The target is a sensor histidine kinase from a Xanthomonadaceae bacterium.

Target sequence: MRSAAFPDNELERIEALKDLAILDSVPEQSFDDLALLAATICDAPASLVSLDDGQRQWFKSSHGIGLEQTGREMSFCAHAILQPGEIMEVPDATQDERFADNPLVTGEQQVRFYVGAPLVTEEGHALGTLCVLDRRPRHLKPHQRAACRRSHGKLSHS

Starting minibinder: DDDDDDDDDDDDDAFQAFFWGETDGLLELAKNKRDDGGKELLRKLIDLLQRFLRRRRRRRRRRRR

This is the structural model for those sequences.
């Protein structure tokens, strides 16, 4: 299991997150609806609105998975926010060196598939992600991870 | 034209109609699935969420009138 590095602008990022007054707030229907919509769009059983406060990921909304927060060391979201302009896709977490030993993968949740889109403020700070999760690996078309690339190696020599 | 109907919350109603209209559009695009369509739809959904957060932040900063 590999913990994510911190973003270069972490202090400003944390200030932006605190300015929303969203951490540890009560559940809100609008966020629950958006989480459900993300799961529906991606045809996945679970989704999260996850916020990274530098110490933990805290879930403003949790659909289809019974978690309130985790430590940052277990966070897929912490990796995704390092590239704010990119959606991070993990087709099979058991074959990803960052996550194969992750308790979310090896434990009760049995996470296999992850897709996370960073939540970026107007100022460019990635506060967390809107993400979807599945217990089954899913095959993604182009841009699959390097671990999955090993099954394509024969094409490169023909 | 709409001088006395249900216009007492027109601004909020207009935003909600826009917001839900956009989510319906995203669901329609999901039904018309394309290569990498899920990523495209997630990007659009994240944009909507970011707009929602901007509106939330403005409303909280007003506190009271």
């Amino acid at each position: 299991m590999r913990s994510a590095a911190f973003p270069d602008n972490e202090l400003e990022r944390i200030e932006a997150l605190k300015d929303l007054a969203i951490l540890d707030s009560v559940p809100e229907q609008s966020f629950d609806d958006l989480a459900l919509l993300a799961a529906t769009i991606c045809d996945a059983p679970a989704s999260l609105v996850s916020l990274d406060d530098g110490q933990r990921q805290w879930f403003k909304s949790s659909h289809g998975i019974g978690l309130e927060q985790t430590g940052r060391e277990m966070s897929f979201c912490a990796h995704a926010i390092l590239q704010p302009g990119e959606i991070m896709e993990v087709p099979d977490a058991t074959q990803d060196e960052r996550f194969a030993d992750n308790p979310l993968v090896t434990g009760e949740q049995q996470v296999r598939f992850y897709v996370g889109a960073p939540l970026v403020t107007e100022e460019g700070h990635a506060l967390g992600t809107l993400c979807v999760l599945d217990r089954r690996p899913r095959h993604l078309k182009p841009h699959q991870r390097a671990a999955c690339r090993r099954s394509h190696g024969k094409l490169s020599h023909s | 034209d709409d001088d006395d109907d249900d216009d007492d919350d027109d601004d909020d109603d207009a935003f909600q109609a826009f917001f839900w209209g956009e989510t319906d559009g995203l669901l329609e695009l999901a039904k018309n699935k394309r290569d990498d369509g899920g990523k495209e739809l997630l990007r659009k959904l994240i944009d909507l969420l970011q707009r929602f957060l901007r509106r939330r932040r403005r409303r909280r900063r007003r506190r009271r009138r």

All structures and binding effects described here are computed predictions, not measurements.

## Candidate 1

What does L45V/R56Q do to the starting design, the first reference?

It brings a predicted loss, with no reliable binding pose. Binder Leu45 originally packs against target Leu34, Leu37, Ala38 and Leu130, while binder Arg56 pairs with target Glu28. Valine's shorter reach or glutamine's lack of charge could be responsible.

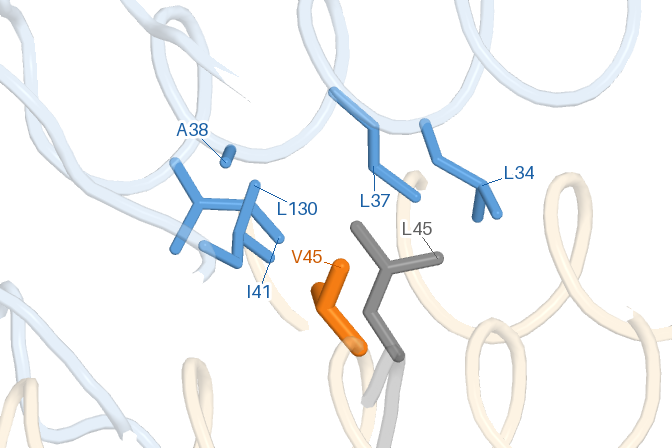
L45V near target Leu34, Leu37 and Leu130, with the old side chain gray, the new one orange and target residues blue. In every panel, a dashed line is a polar contact in that particular model; only those that persist from model to model count as bonds in the text.

## Candidate 2

How does K39M/R56Y fare?

The pair is predicted to be advantageous and becomes the reference. Binder Met39 gives up lysine's salt bridge to target Glu89 but adds contact with Leu140 and Lys141. Binder Tyr56 hydrogen-bonds to target Glu28, packs against Leu20, Ile22 and Phe31, and removes a positive charge near Lys60. Added packing may outweigh the lost salt bridges.

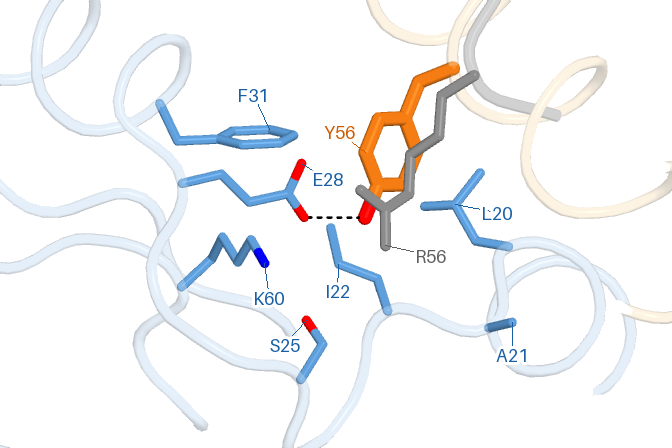
R56Y near target Leu20, Ile22, Glu28 and Phe31.

## Candidate 3

What follows from A30L/Y56W?

A predicted loss follows. Binder Leu30 adds target Thr40 to alanine's contact with Ile41. Binder Trp56 keeps tyrosine's packing but trades the hydrogen bond to target Glu28 for one to the Leu20 backbone. Either substitution could be costly.

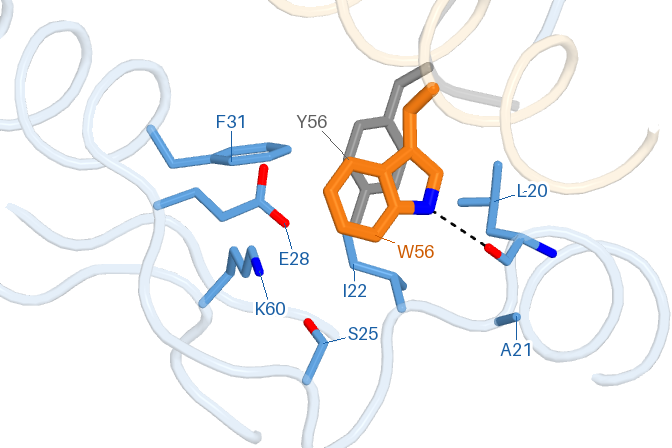
Y56W near target Leu20, Glu28 and Phe31.

## Candidate 4

How does Y56E/R60I compare with the reference?

It is predicted to be damaging. Binder Glu56 loses the ring's packing and puts negative charge beside target Glu28. Binder Ile60 touches target Leu20 and Ala21 but cannot make arginine's hydrogen bond to the Ala21 backbone. Both changes plausibly contribute.

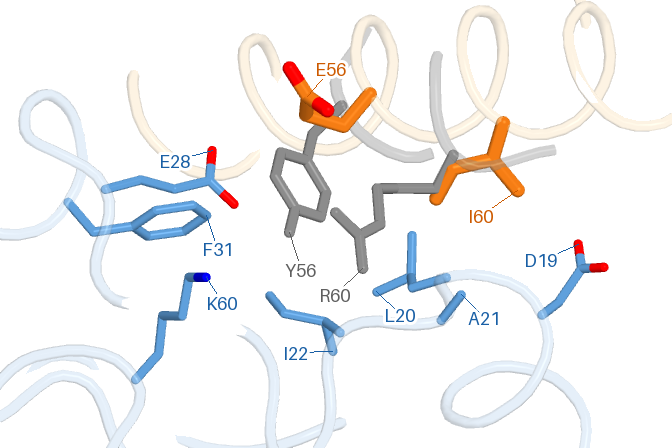
Y56E/R60I near target Leu20, Ala21 and Glu28.

## Candidate 5

What is the effect of L41V/F52W?

The predicted loss is large, and the pose becomes uncertain. In the reference, binder Leu41 rests on target Ile41, and binder Phe52 on target Ser30 and Phe31. Valine may be too short or tryptophan too bulky, but no dependable structure settles this.

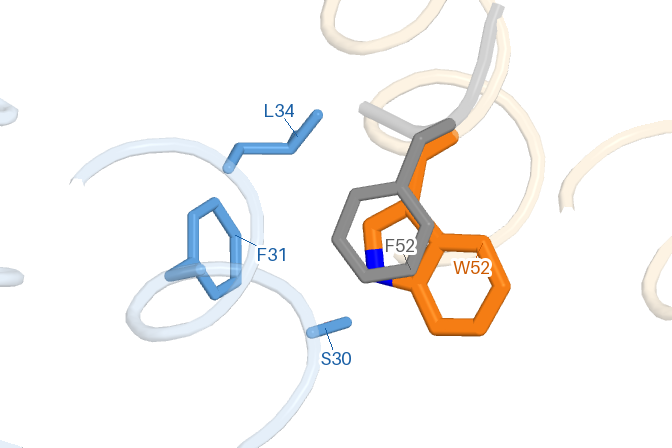
F52W near target Ser30, Phe31 and Leu34.

## Candidate 6

What does I46H do?

It is predicted to be tolerated, leaving the reference unchanged. Binder His46 keeps isoleucine's contact with target Ala117, loses Leu130 and hydrogen-bonds to the Pro118 backbone. The polar contact may offset the lost packing.

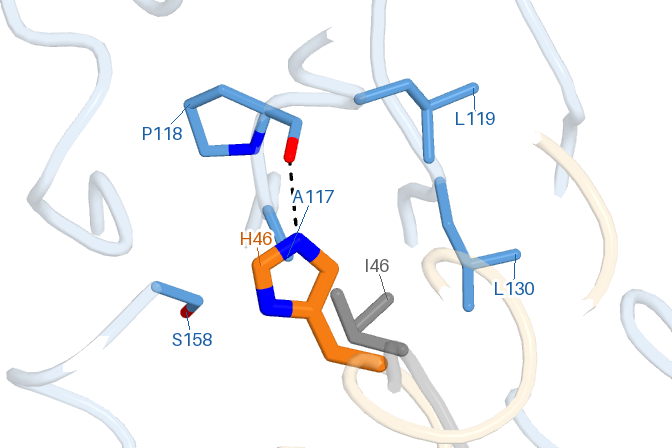
I46H near target Ala117, Pro118 and Leu130.

## Candidate 7

How does A30L/Y56K turn out?

It is predicted to be severely damaging, and cannot be placed on the target with confidence. Binder Lys56 lacks the ring that covered target Leu20, Ile22 and Phe31, and could repel Lys60. Binder Leu30 also accompanied the smaller loss in candidate 3, so lysine seems less suitable than tryptophan.

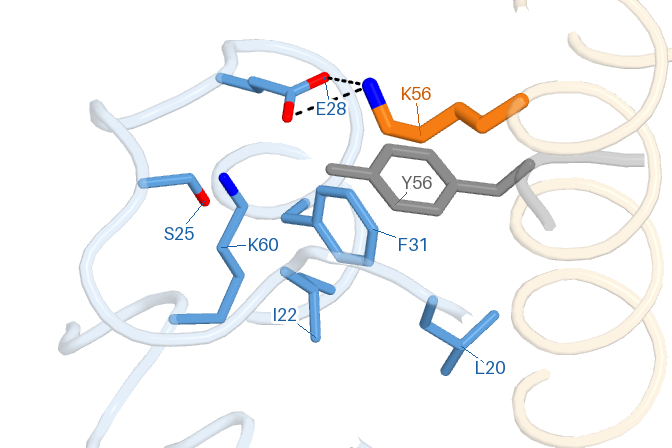
Y56K near target Glu28, Phe31 and Lys60.

## Candidate 8

What happens with R60L?

The result is a predicted loss. Binder Leu60 packs against target Leu20 and Ala21 but forfeits the hydrogen bond to the Ala21 backbone, while binder Arg64 loses its bond to the target Asp19 backbone. Hydrophobic contact apparently cannot replace these.

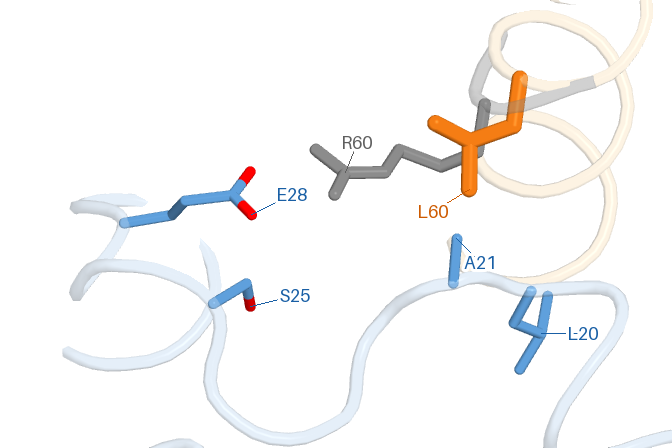
R60L near target Leu20 and Ala21.

## Candidate 9

And with R60Q?

A predicted gain makes this the reference. Binder Gln60 keeps the hydrogen bond to the target Ala21 backbone and also packs against Leu20, as binder Leu53 now does. Combining both kinds of contact probably sets glutamine apart from arginine, leucine and isoleucine.

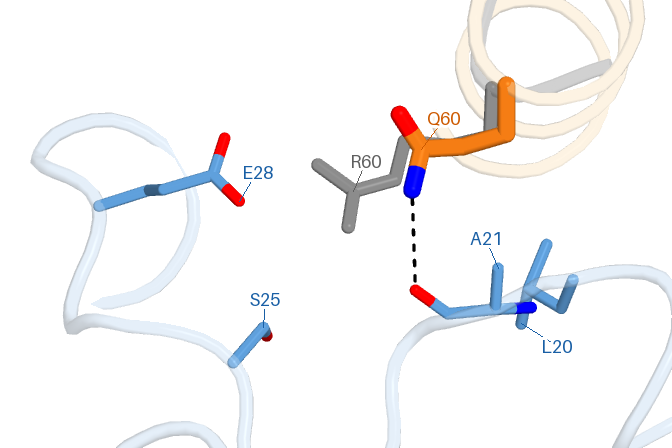
R60Q near target Leu20 and Ala21.

## Candidate 10

Where does G38S/F52Y leave the design?

It yields a predicted gain and is carried forward. Binder Ser38 packs against target Ile41, which glycine only grazed, and hydrogen-bonds to its backbone. Binder Tyr52 retains phenylalanine's packing and adds a hydrogen bond to target Ser30. Either new hydroxyl could explain the gain.

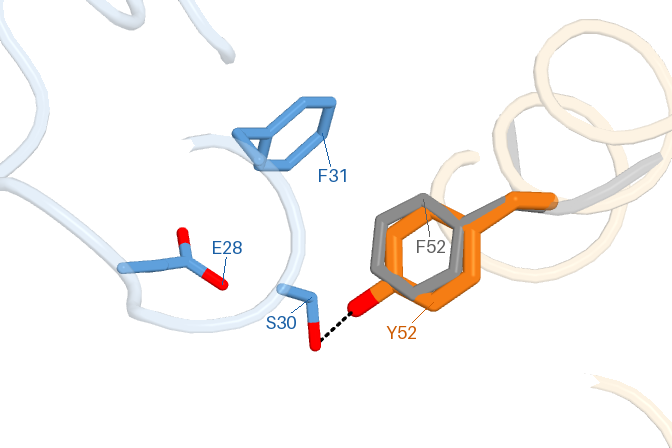
F52Y near target Ser30 and Phe31.

## Candidate 11

What comes of A30H/I46H?

Predicted binding is essentially unchanged, and the reference stays. Binder His30 hydrogen-bonds to target Asp43 and the Thr40 backbone, while binder His46 again swaps target Leu130 for Pro118. Lost packing against target Leu34 and Leu37 may cancel any benefit.

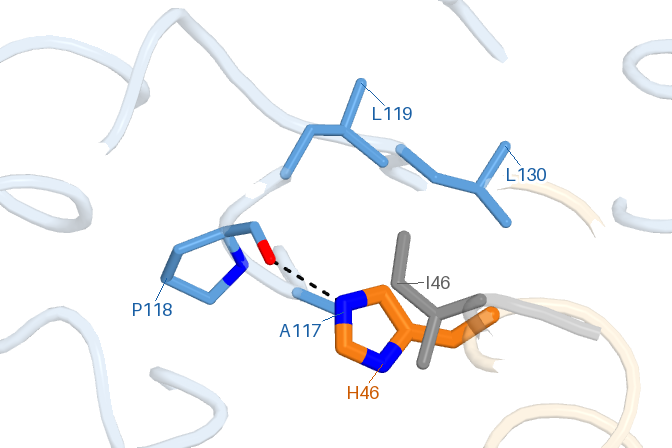
I46H near target Ala117, Pro118 and Leu130.

## Candidate 12

How does T23L/L42F perform?

Predicted to be advantageous, it becomes the reference. Binder Phe42 packs against target Cys42, Ile87, Ala117 and Leu130, filling a hydrophobic patch that leucine only skimmed. Binder residue 23 makes marginal contact either way, so the ring is the likelier cause, though it is not tested alone.

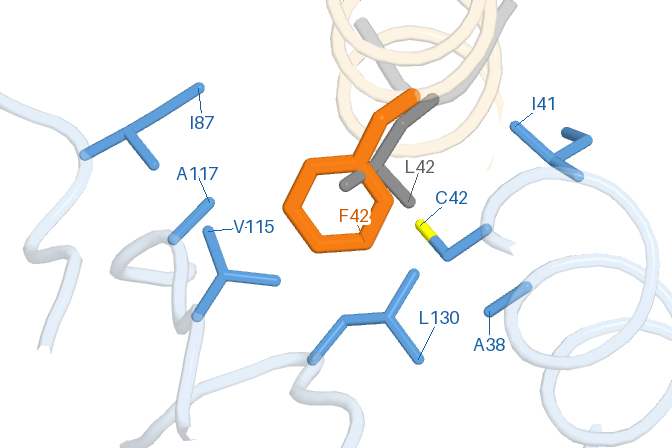
L42F near target Cys42, Ile87, Ala117 and Leu130.

## Candidate 13

What does L29R/Y56Q do?

It produces a large predicted loss. Binder residue 29 has no lasting target contact before or after. Binder Gln56 only brushes target Leu20 and Glu28, giving up tyrosine's packing and hydrogen bond, which probably accounts for much of the damage.

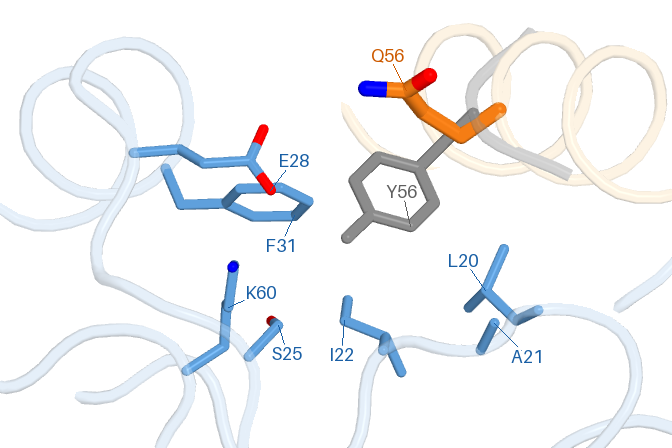
Y56Q near target Leu20, Ile22, Glu28 and Phe31.

## Candidate 14

What is the outcome of R57Q?

It is predicted to be damaging. Binder Gln57 still touches target Leu20 and hydrogen-bonds to Glu123, but arginine's salt bridges to Glu122 and Glu123 disappear. This acidic loop seems to favor a positive charge here, even though binder Arg61 now pairs with target Glu123.

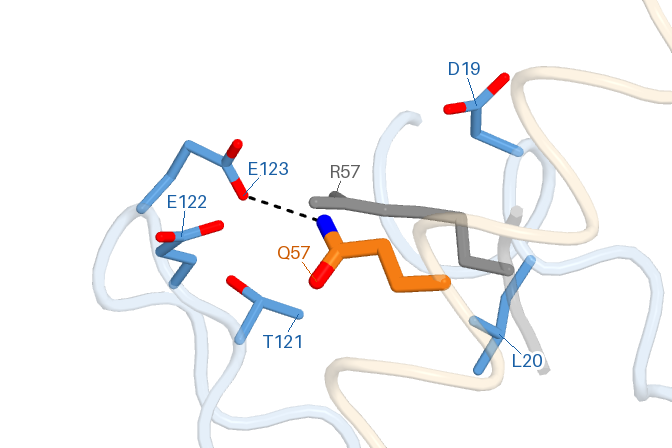
R57Q near target Leu20, Glu122 and Glu123.

## Candidate 15

How does N32A fare?

It gives a predicted loss. Neither side chain at this binder loop position keeps contact with the target, so direct contacts offer no explanation. The loop may shift, since binder Ser38 loses its hydrogen bond to the target Ile41 backbone.

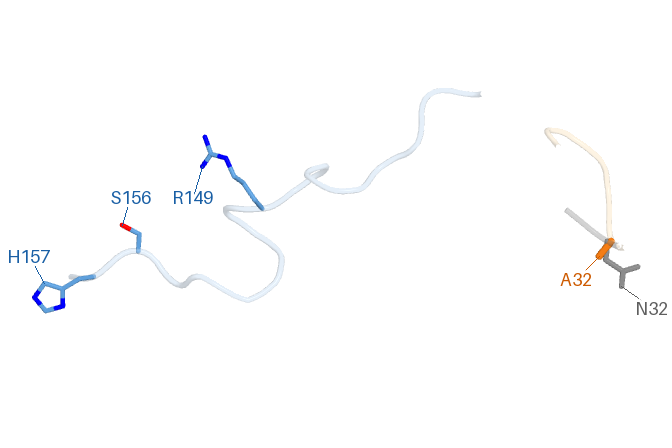
N32A shown with target Arg149, Ser156 and His157.

## Candidate 16

What results from G37P/R57Q?

A large predicted loss results, exceeding that of R57Q alone. Binder Gln57 again lacks the salt bridges to target Glu122 and Glu123. Binder residue 37 makes no persistent target contact, so proline may add its cost by constraining the backbone of the second helix.

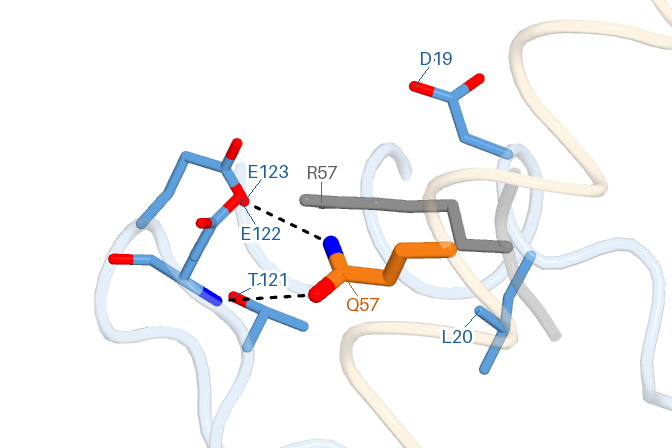
R57Q near target Thr121, Glu122 and Glu123.

## Candidate 17

How does W20F/A30L compare?

The pair is predicted to be strongly damaging. Binder Phe20 scarcely reaches target Asp33, against which tryptophan packed. Binder Leu30 adds contact with target Thr40, but binder Leu45 loses target Ile41. Every candidate carrying A30L fares worse, though always alongside another substitution.

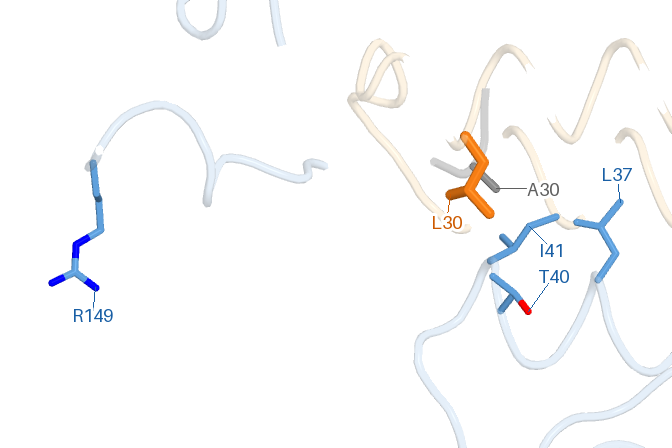
A30L near target Thr40 and Ile41.

## Candidate 18

What about A14I/A30H?

These substitutions are predicted to be tolerated, and the reference stands. Binder residue 14 stays without stable target contact. Binder His30 touches target Thr40 and Ile41 and hydrogen-bonds to the Thr40 backbone, again with no net benefit. Size alone therefore seems a poor explanation for the A30L results.

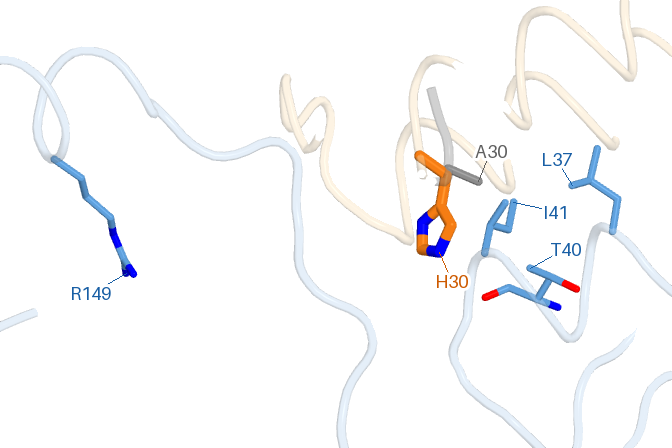
A30H near target Thr40 and Ile41.

## Candidate 19

What effect does K31W/R54N have?

It leads to a predicted loss. Binder residue 31 forms no regular target contact in either form. Binder Asn54 still touches target Glu122 but cannot make arginine's salt bridge, a plausible cause, although tryptophan may act indirectly.

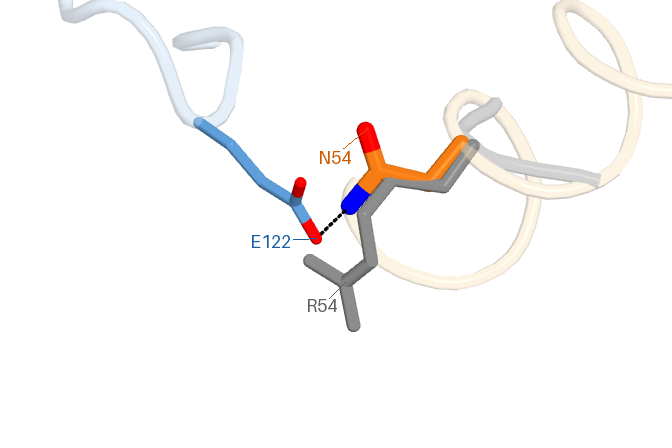
R54N near target Glu122.

## The resulting design

Candidate 12 is the best overall, carrying T23L/G38S/K39M/L42F/F52Y/R56Y/R60Q. It shows a large predicted gain over the start and a confidently modelled interface.

Final sequence: DDDDDDDDDDDDDAFQAFFWGELDGLLELAKNKRDDGSMELFRKLIDLLQRYLRRYRRRQRRRRR

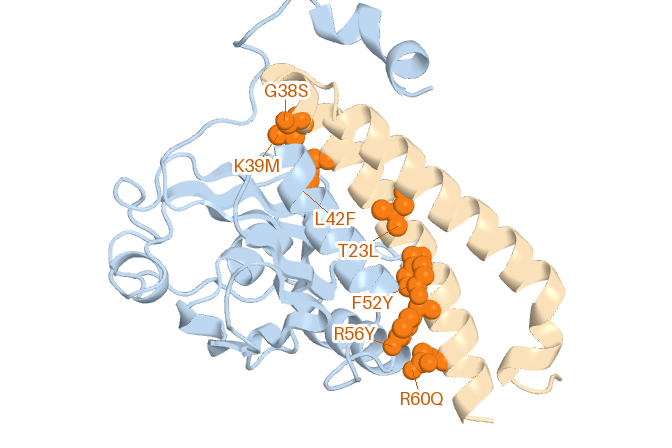
The whole final complex, with the target pale blue, the binder pale orange and side chains that differ from the start as orange spheres.

## What the predictions favor

The binder's second helix carries most of the interface. The predictions favor hydrophobic side chains at binder Met39, Phe42, Leu45, Leu49 and Leu53, covering a target surface that includes Phe31, Leu34, Ile87, Leu119 and Leu130. Binder position 46 accepts isoleucine or histidine. The first helix adds packing, including binder Trp20 against target Asp33.

Around this core, they favor side chains that both pack and hydrogen-bond: binder Ser38 at target Ile41, Tyr52 at Ser30, Tyr56 at Glu28 and Gln60 at Ala21. Positive charge at binder Arg57, and probably Arg54, suits the target's Glu122–Glu123 loop.

They disfavor aliphatic side chains at binder position 60, glutamine at 57, alanine at 32 and proline at 37. Evidence from paired substitutions also cautions against replacing binder Tyr56, and against leucine at 30, phenylalanine at 20, valine at 41 or 45, and tryptophan at 52.